# Minibinder mutations against an Actinomycetes DUF397 protein

The target was a DUF397 domain-containing protein from Actinomycetes, or possibly one domain of it.

Target sequence: MDTDIRSADRPDVRPGRSVAADSLGPLPWRKSRASGAGNCVELAPVADGVVAVRHSQDPHGPALIYSAAEIAAFVAGAKDGEFDDLLA

Starting binder: MSKEEFRFKKNELLIYLELLAEASPKIGKNPKMRRLIEALAAAANEDELKEAIKGFPPKLREYLKKNIPELKDLIDEVESS

Here is the predicted structure of the unmutated complex.
Amino acid sequence: MDTDIRSADRPDVRPGRSVAADSLGPLPWRKSRASGAGNCVELAPVADGVVAVRHSQDPHGPALIYSAAEIAAFVAGAKDGEFDDLLA
Amino acid sequence: MSKEEFRFKKNELLIYLELLAEASPKIGKNPKMRRLIEALAAAANEDELKEAIKGFPPKLREYLKKNIPELKDLIDEVESS
């Protein structure tokens, strides 16, 4: 068992989880610039290979935890049209 | 569900839909996606959240259940009611 502060009190940042964004402490949140909306989601690194995503207008609400690999695969699939039929 | 659980599930859905809209130009440009996001954002309680989810296309609901397992029970409840 790891006895440092990350082990005892840190939020569950495993990919596939959501946590209160405030529980992650201060992070270098960056807004997505891929769309013209510009302020819908923000991303921040939380650990090696792990990122958090939050809604820019609810910065104290939940953050979704993803692996960097998951984000890369999601973006690639979206660009290939993998999700284009979800609204049909 | 509790007030805190409602806020978490609502924002999980909002974040996922916004990510899809950001990553896919066809989804992001589709006015149906914006309407789904707005209905979801306007939900003030569990019943309104379920009504917003009921408006999601079936393929979107299946995708969400697969990729956000903690929402599966809520979405299944909407589909069975």

All structures and binding effects here were computed rather than measured, and may be mistaken.

## I27F/K59L/L60R

I27F/K59L/L60R was predicted to bind far more weakly than the starting design. Binder Ile27 in helix 2 and Leu60 in helix 5 had together covered target Phe83, Leu86 and Leu87, while binder Lys59 paired with target Asp85. The mutant could not be placed reliably. Putting arginine against a hydrophobic patch and removing a salt bridge were both plausible causes.

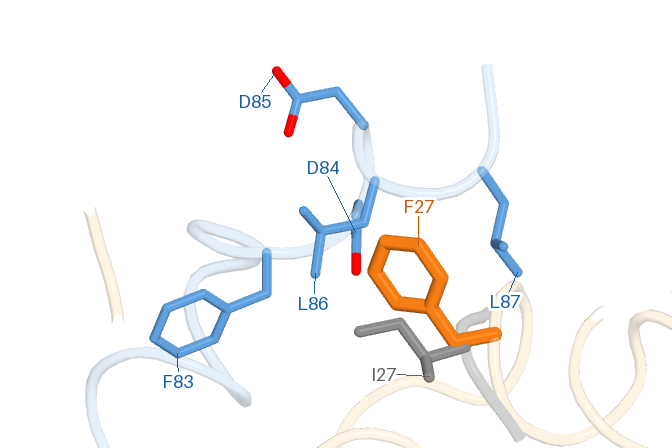
I27F near target Phe83 and Leu87, with the old side chain gray, the new one orange and target residues blue. Here and below, any dashes link polar atoms that lie close in one sampled model; the text counts only contacts that most of the models share.

## R7A/Y16D/L19V

Computed binding also went down sharply with R7A/Y16D/L19V, all in helix 1. Binder Arg7 had formed a salt bridge with target Asp58, and binder Tyr16 and Leu19 had lain across target Val53, Leu64, Tyr66 and Phe74. No dependable binding arrangement emerged, perhaps because a carboxylate and a shorter valine suited this largely nonpolar surface poorly.

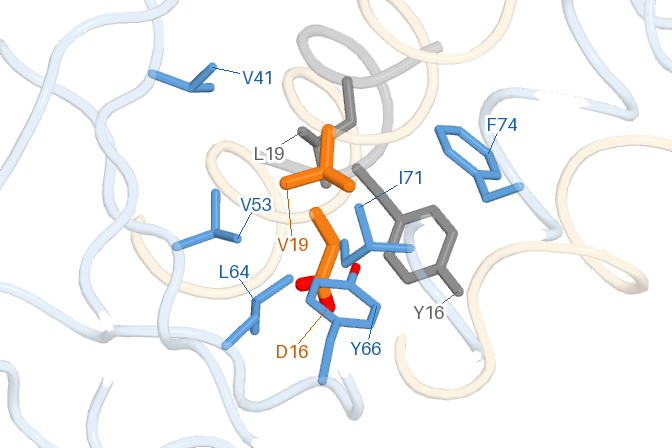
L19V and Y16D, superimposed on the earlier design's pose, near target Val53, Leu64, Tyr66 and Phe74.

## R7A/Y16W/K59N

R7A/Y16W/K59N left computed binding about unchanged and was not kept. The salt bridges to target Asp58 and Asp85 disappeared, although binder Asn59 hydrogen-bonded to the latter's backbone. Binder Trp16 met target Phe74 instead of Leu64 and Tyr66. Neither charge pair appeared essential in this combination.

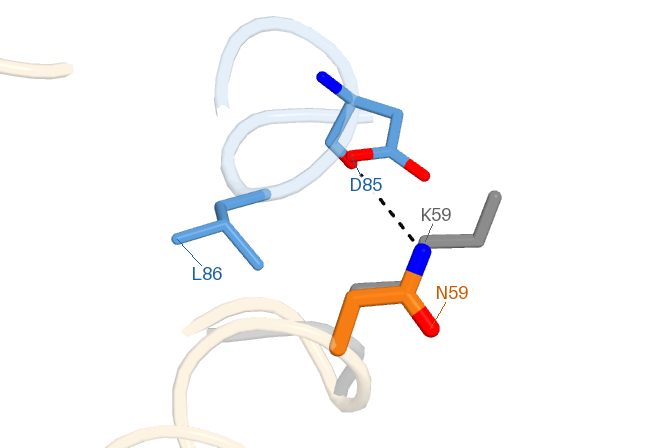
K59N beside target Asp85 and Leu86.

## R7K/Y16F/Y63A

R7K/Y16F/Y63A was predicted to bind about as tightly as the start, which remained the best design so far. Binder Lys7 did not hold the bridge to target Asp58, and binder Phe16 shifted to target Phe74. In helix 5, Ala63 still touched target Leu86 but no longer reached Phe83.

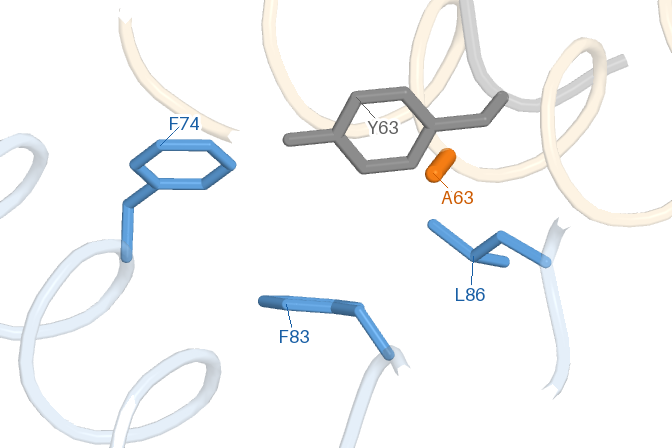
Y63A with target Phe74, Phe83 and Leu86.

## P57F

The modelled interface improved with P57F, which was carried forward. Proline in this binder loop had touched target Leu87, and the larger phenylalanine reached Ala88 too. Contacts also changed farther away: binder Glu18 gained a hydrogen bond to target His55, while binder Lys32 lost one to the target backbone. The benefit may have come from covering the target's C-terminus or from these wider adjustments.

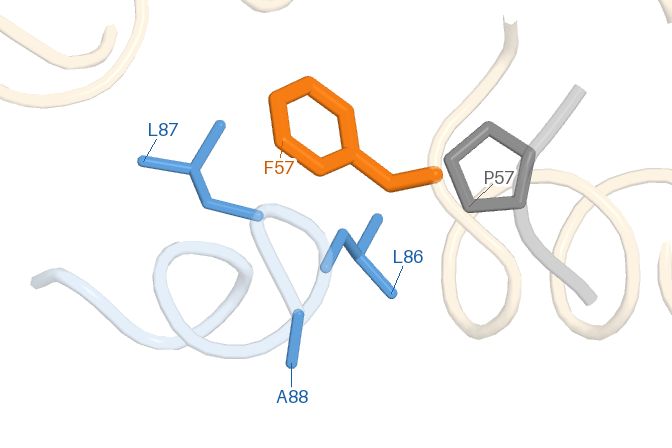
P57F beside target Leu86, Leu87 and Ala88.

## I37R/Y63E

By the model, I37R/Y63E was less likely to bind than the best design so far. In helix 3, Ile37 had made no lasting target contact, and arginine only grazed target Asn39. Binder Glu63 stayed against target Phe83 and Leu86, where a charge was probably costly, though its effect was not isolated. The hydrogen bond to target His55 was also lost.

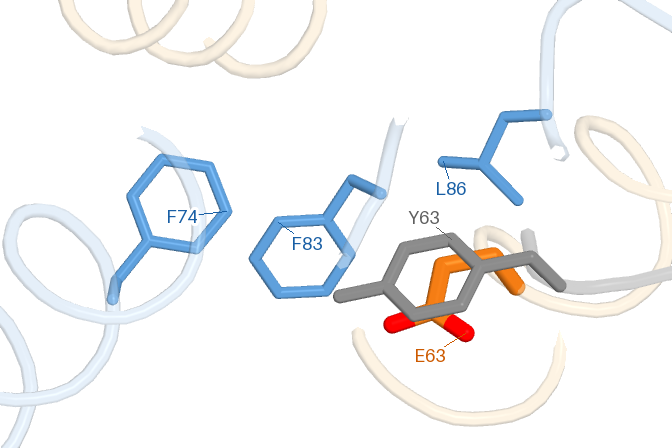
Y63E with target Phe74, Phe83 and Leu86.

## Y63F

Y63F made little difference to computed binding and was not adopted. Binder Phe63 rested against target Phe83 and Leu86 as tyrosine had, suggesting that the hydroxyl contributed little in this background.

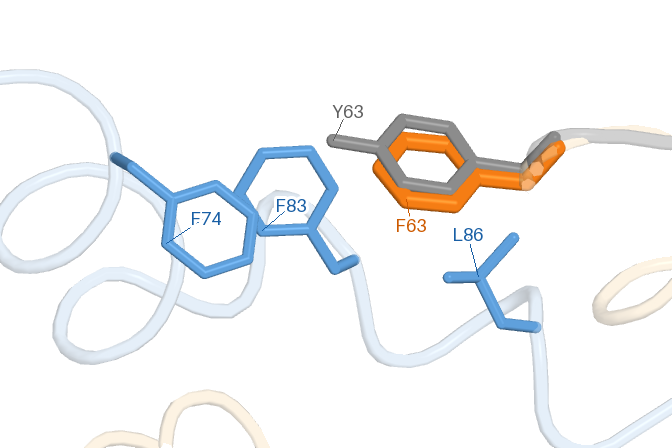
Y63F near target Phe74, Phe83 and Leu86.

## I15T/E18S/N67M

I15T/E18S/N67M was predicted to bind more tightly and became the best design so far. In helix 1, Thr15 kept isoleucine's contacts with target Val53, Arg54 and Leu64 and added His55. Binder Ser18 hydrogen-bonded to that histidine, as glutamate had. In helix 5, Met67 made a backbone hydrogen bond to target Tyr66, where asparagine had had no stable contact. Small polar residues may have fitted well beside the histidine, but no single mutation could be credited.

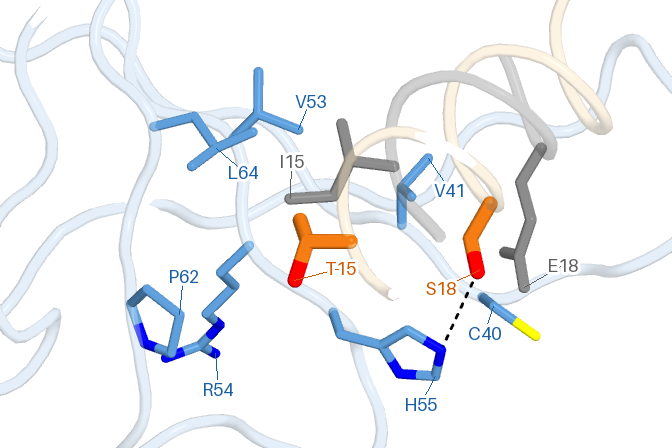
I15T and E18S near target Val53, Arg54, His55 and Leu64.

## Y63F after I15T/E18S/N67M

Repeated in the new background, Y63F sent computed binding down steeply and was discarded. The ring retained target Phe83 and Leu86 and added Phe74. Meanwhile, target Asp84 lost its salt bridge with binder Lys26 and gained a hydrogen bond from binder Ser24. These contacts did not readily explain so large a drop, but the earlier tolerance had evidently depended on the surrounding sequence.

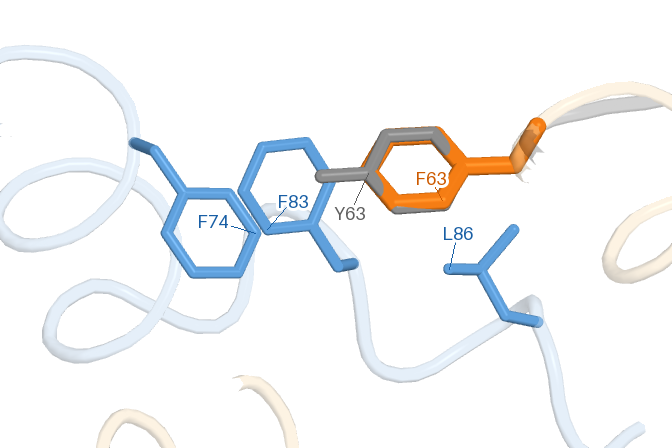
Y63F alongside target Phe74, Phe83 and Leu86.

## L20W/A21Y

The modelled interface deteriorated with L20W/A21Y in helix 1. Binder Trp20 extended leucine's coverage of target Phe74 and Phe83 to Ala78, Leu86 and Leu87. Binder Tyr21, at a previously unengaged position, hydrogen-bonded to target Ser35. However, the binder shifted and lost the hydrogen bonds from its Asn11 and Glu12 to target Asp58 and Ser18. The added bulk may have levered the earlier part of the helix out of position.

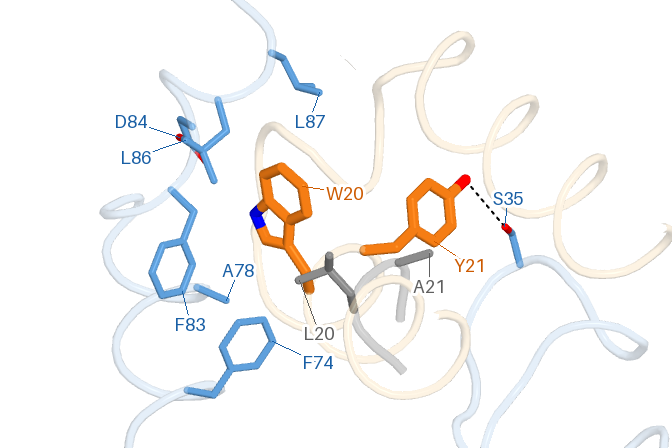
L20W and A21Y with target Ser35, Phe74, Ala78, Phe83 and Leu87.

## N11Q

Computed binding went up with N11Q, and the mutation was retained. Like asparagine, this helix 1 glutamine hydrogen-bonded to target Asp58 and touched Pro62, but it also lay against Asp58 itself. Its extra methylene probably allowed a closer fit while preserving the amide's interaction.

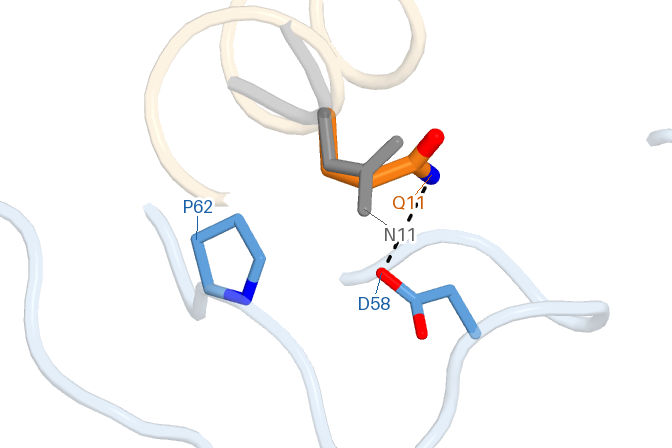
N11Q beside target Asp58 and Pro62.

## I68M

I68M was predicted to bind much more weakly than the best design so far. Binder Ile68, in the loop after helix 5, had sat against target Leu64, whereas methionine only brushed Leu64 and Tyr66. A branched side chain seemed to fill this spot better than a flexible, unbranched one.

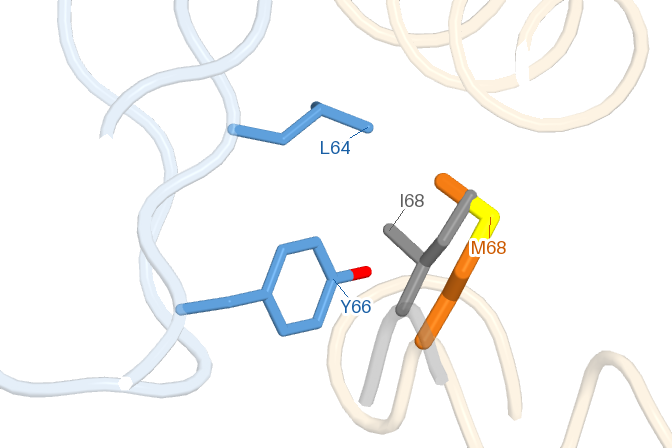
I68M near target Leu64 and Tyr66.

## L20A/E70H

The L20A/E70H mutant was far less likely to bind, by the model. Binder Ala20 still met target Phe74 but fell short of Phe83. In helix 6, His70 skimmed the target around Gly16 and Ser18, much as glutamate had. Binder Ser18 also lost its hydrogen bond to target His55, and binder Ile68 left target Leu64. Reduced hydrophobic packing was a plausible cause, though the mutations were not separated.

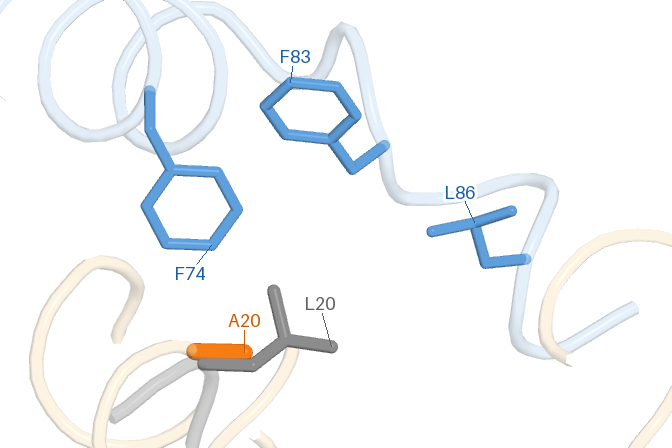
L20A with target Phe74, Phe83 and Leu86.

## F57P/I68L

F57P/I68L improved the modelled interface, and both mutations were kept. Restoring binder Pro57 gave up target Ala88 but preserved contact with Leu87, while binder Leu68 met target Leu64 as isoleucine had. The contacts did not explain the gain. Leucine may have fitted better, or the preference at binder position 57 may have changed with the intervening mutations.

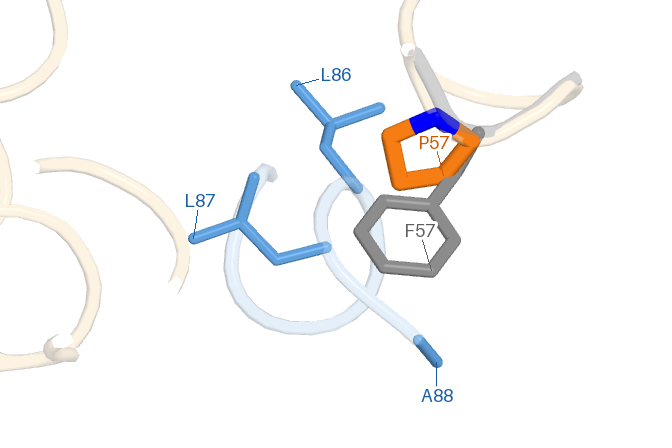
F57P beside target Leu86, Leu87 and Ala88.

## K32L/P69Y

Computed binding fell a long way with K32L/P69Y. In helix 3, Leu32 still touched target Leu87 but could not replace lysine's hydrogen bond to its backbone. In helix 6, Tyr69 lost proline's contact with target Gly16. Binder Phe8 also parted from target Val19 and Ala20, suggesting a disturbance beyond the mutated sites.

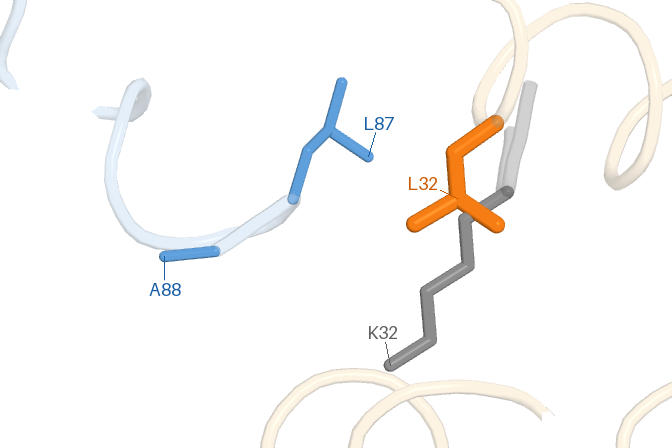
K32L near target Leu87 and Ala88.

## L36W

L36W was predicted to bind more weakly and was set aside. Tryptophan in helix 3 settled against target Leu87, which leucine had scarcely reached. However, binder Met33 lost its contact with that residue, and binder Glu22 lost a hydrogen bond to target Ser35. The large ring may have displaced useful interactions.

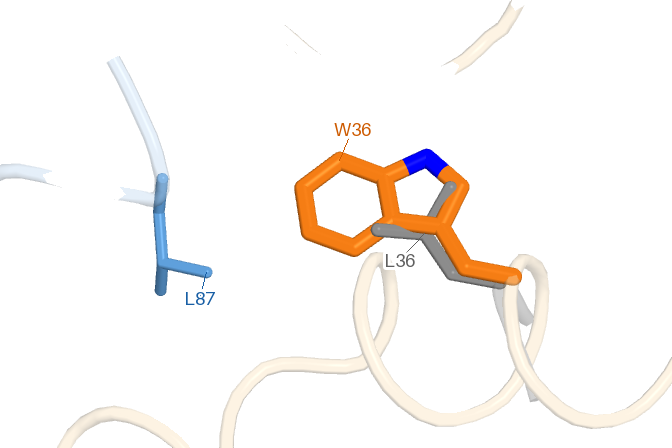
L36W beside target Leu87.

## The combined mutations: N11Q/I15T/E18S/N67M/I68L

The best design overall came from the F57P/I68L mutant. It differed from the start by N11Q/I15T/E18S/N67M/I68L and was predicted to bind far more tightly, with a confidently modelled interface.

Final binder: MSKEEFRFKKQELLTYLSLLAEASPKIGKNPKMRRLIEALAAAANEDELKEAIKGFPPKLREYLKKMLPELKDLIDEVESS

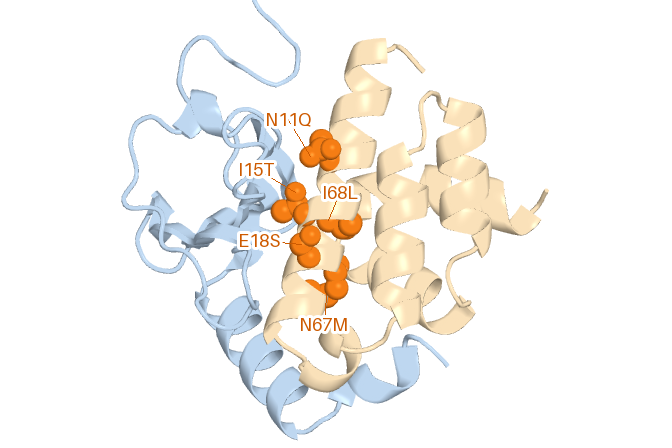
The final complex, with the target pale blue, the binder pale orange and side chains that differ from the start as orange spheres.

The predictions favored a hydrophobic face on helix 1, with binder Tyr16, Leu19, Leu20 and Ala23 covering target Val53, Leu64, Tyr66, Phe74 and Phe83, and binder Phe8 against target Val19 and Ala20. Binder Ile27, Met33, Pro57, Leu60 and Tyr63 enclosed the target's C-terminal Leu86 and Leu87. Binder position 68 did best with a branched aliphatic residue against target Leu64.

Around this core, the predictions favored binder Gln11 for target Asp58 and, as a group, binder Thr15, Ser18 and Met67. The preferred design also made hydrogen bonds through its Glu12, Glu22 and Lys32, and paired its Lys26 and Lys59 with target Asp84 and Asp85.

The predictions disfavored methionine at binder position 68, tryptophan at 36 and, in the later background, removal of the Tyr63 hydroxyl. Evidence from combined mutations also argued against charges at binder positions 16, 60 and 63, much larger or smaller residues at 20, and replacing Lys32 and Pro69 together.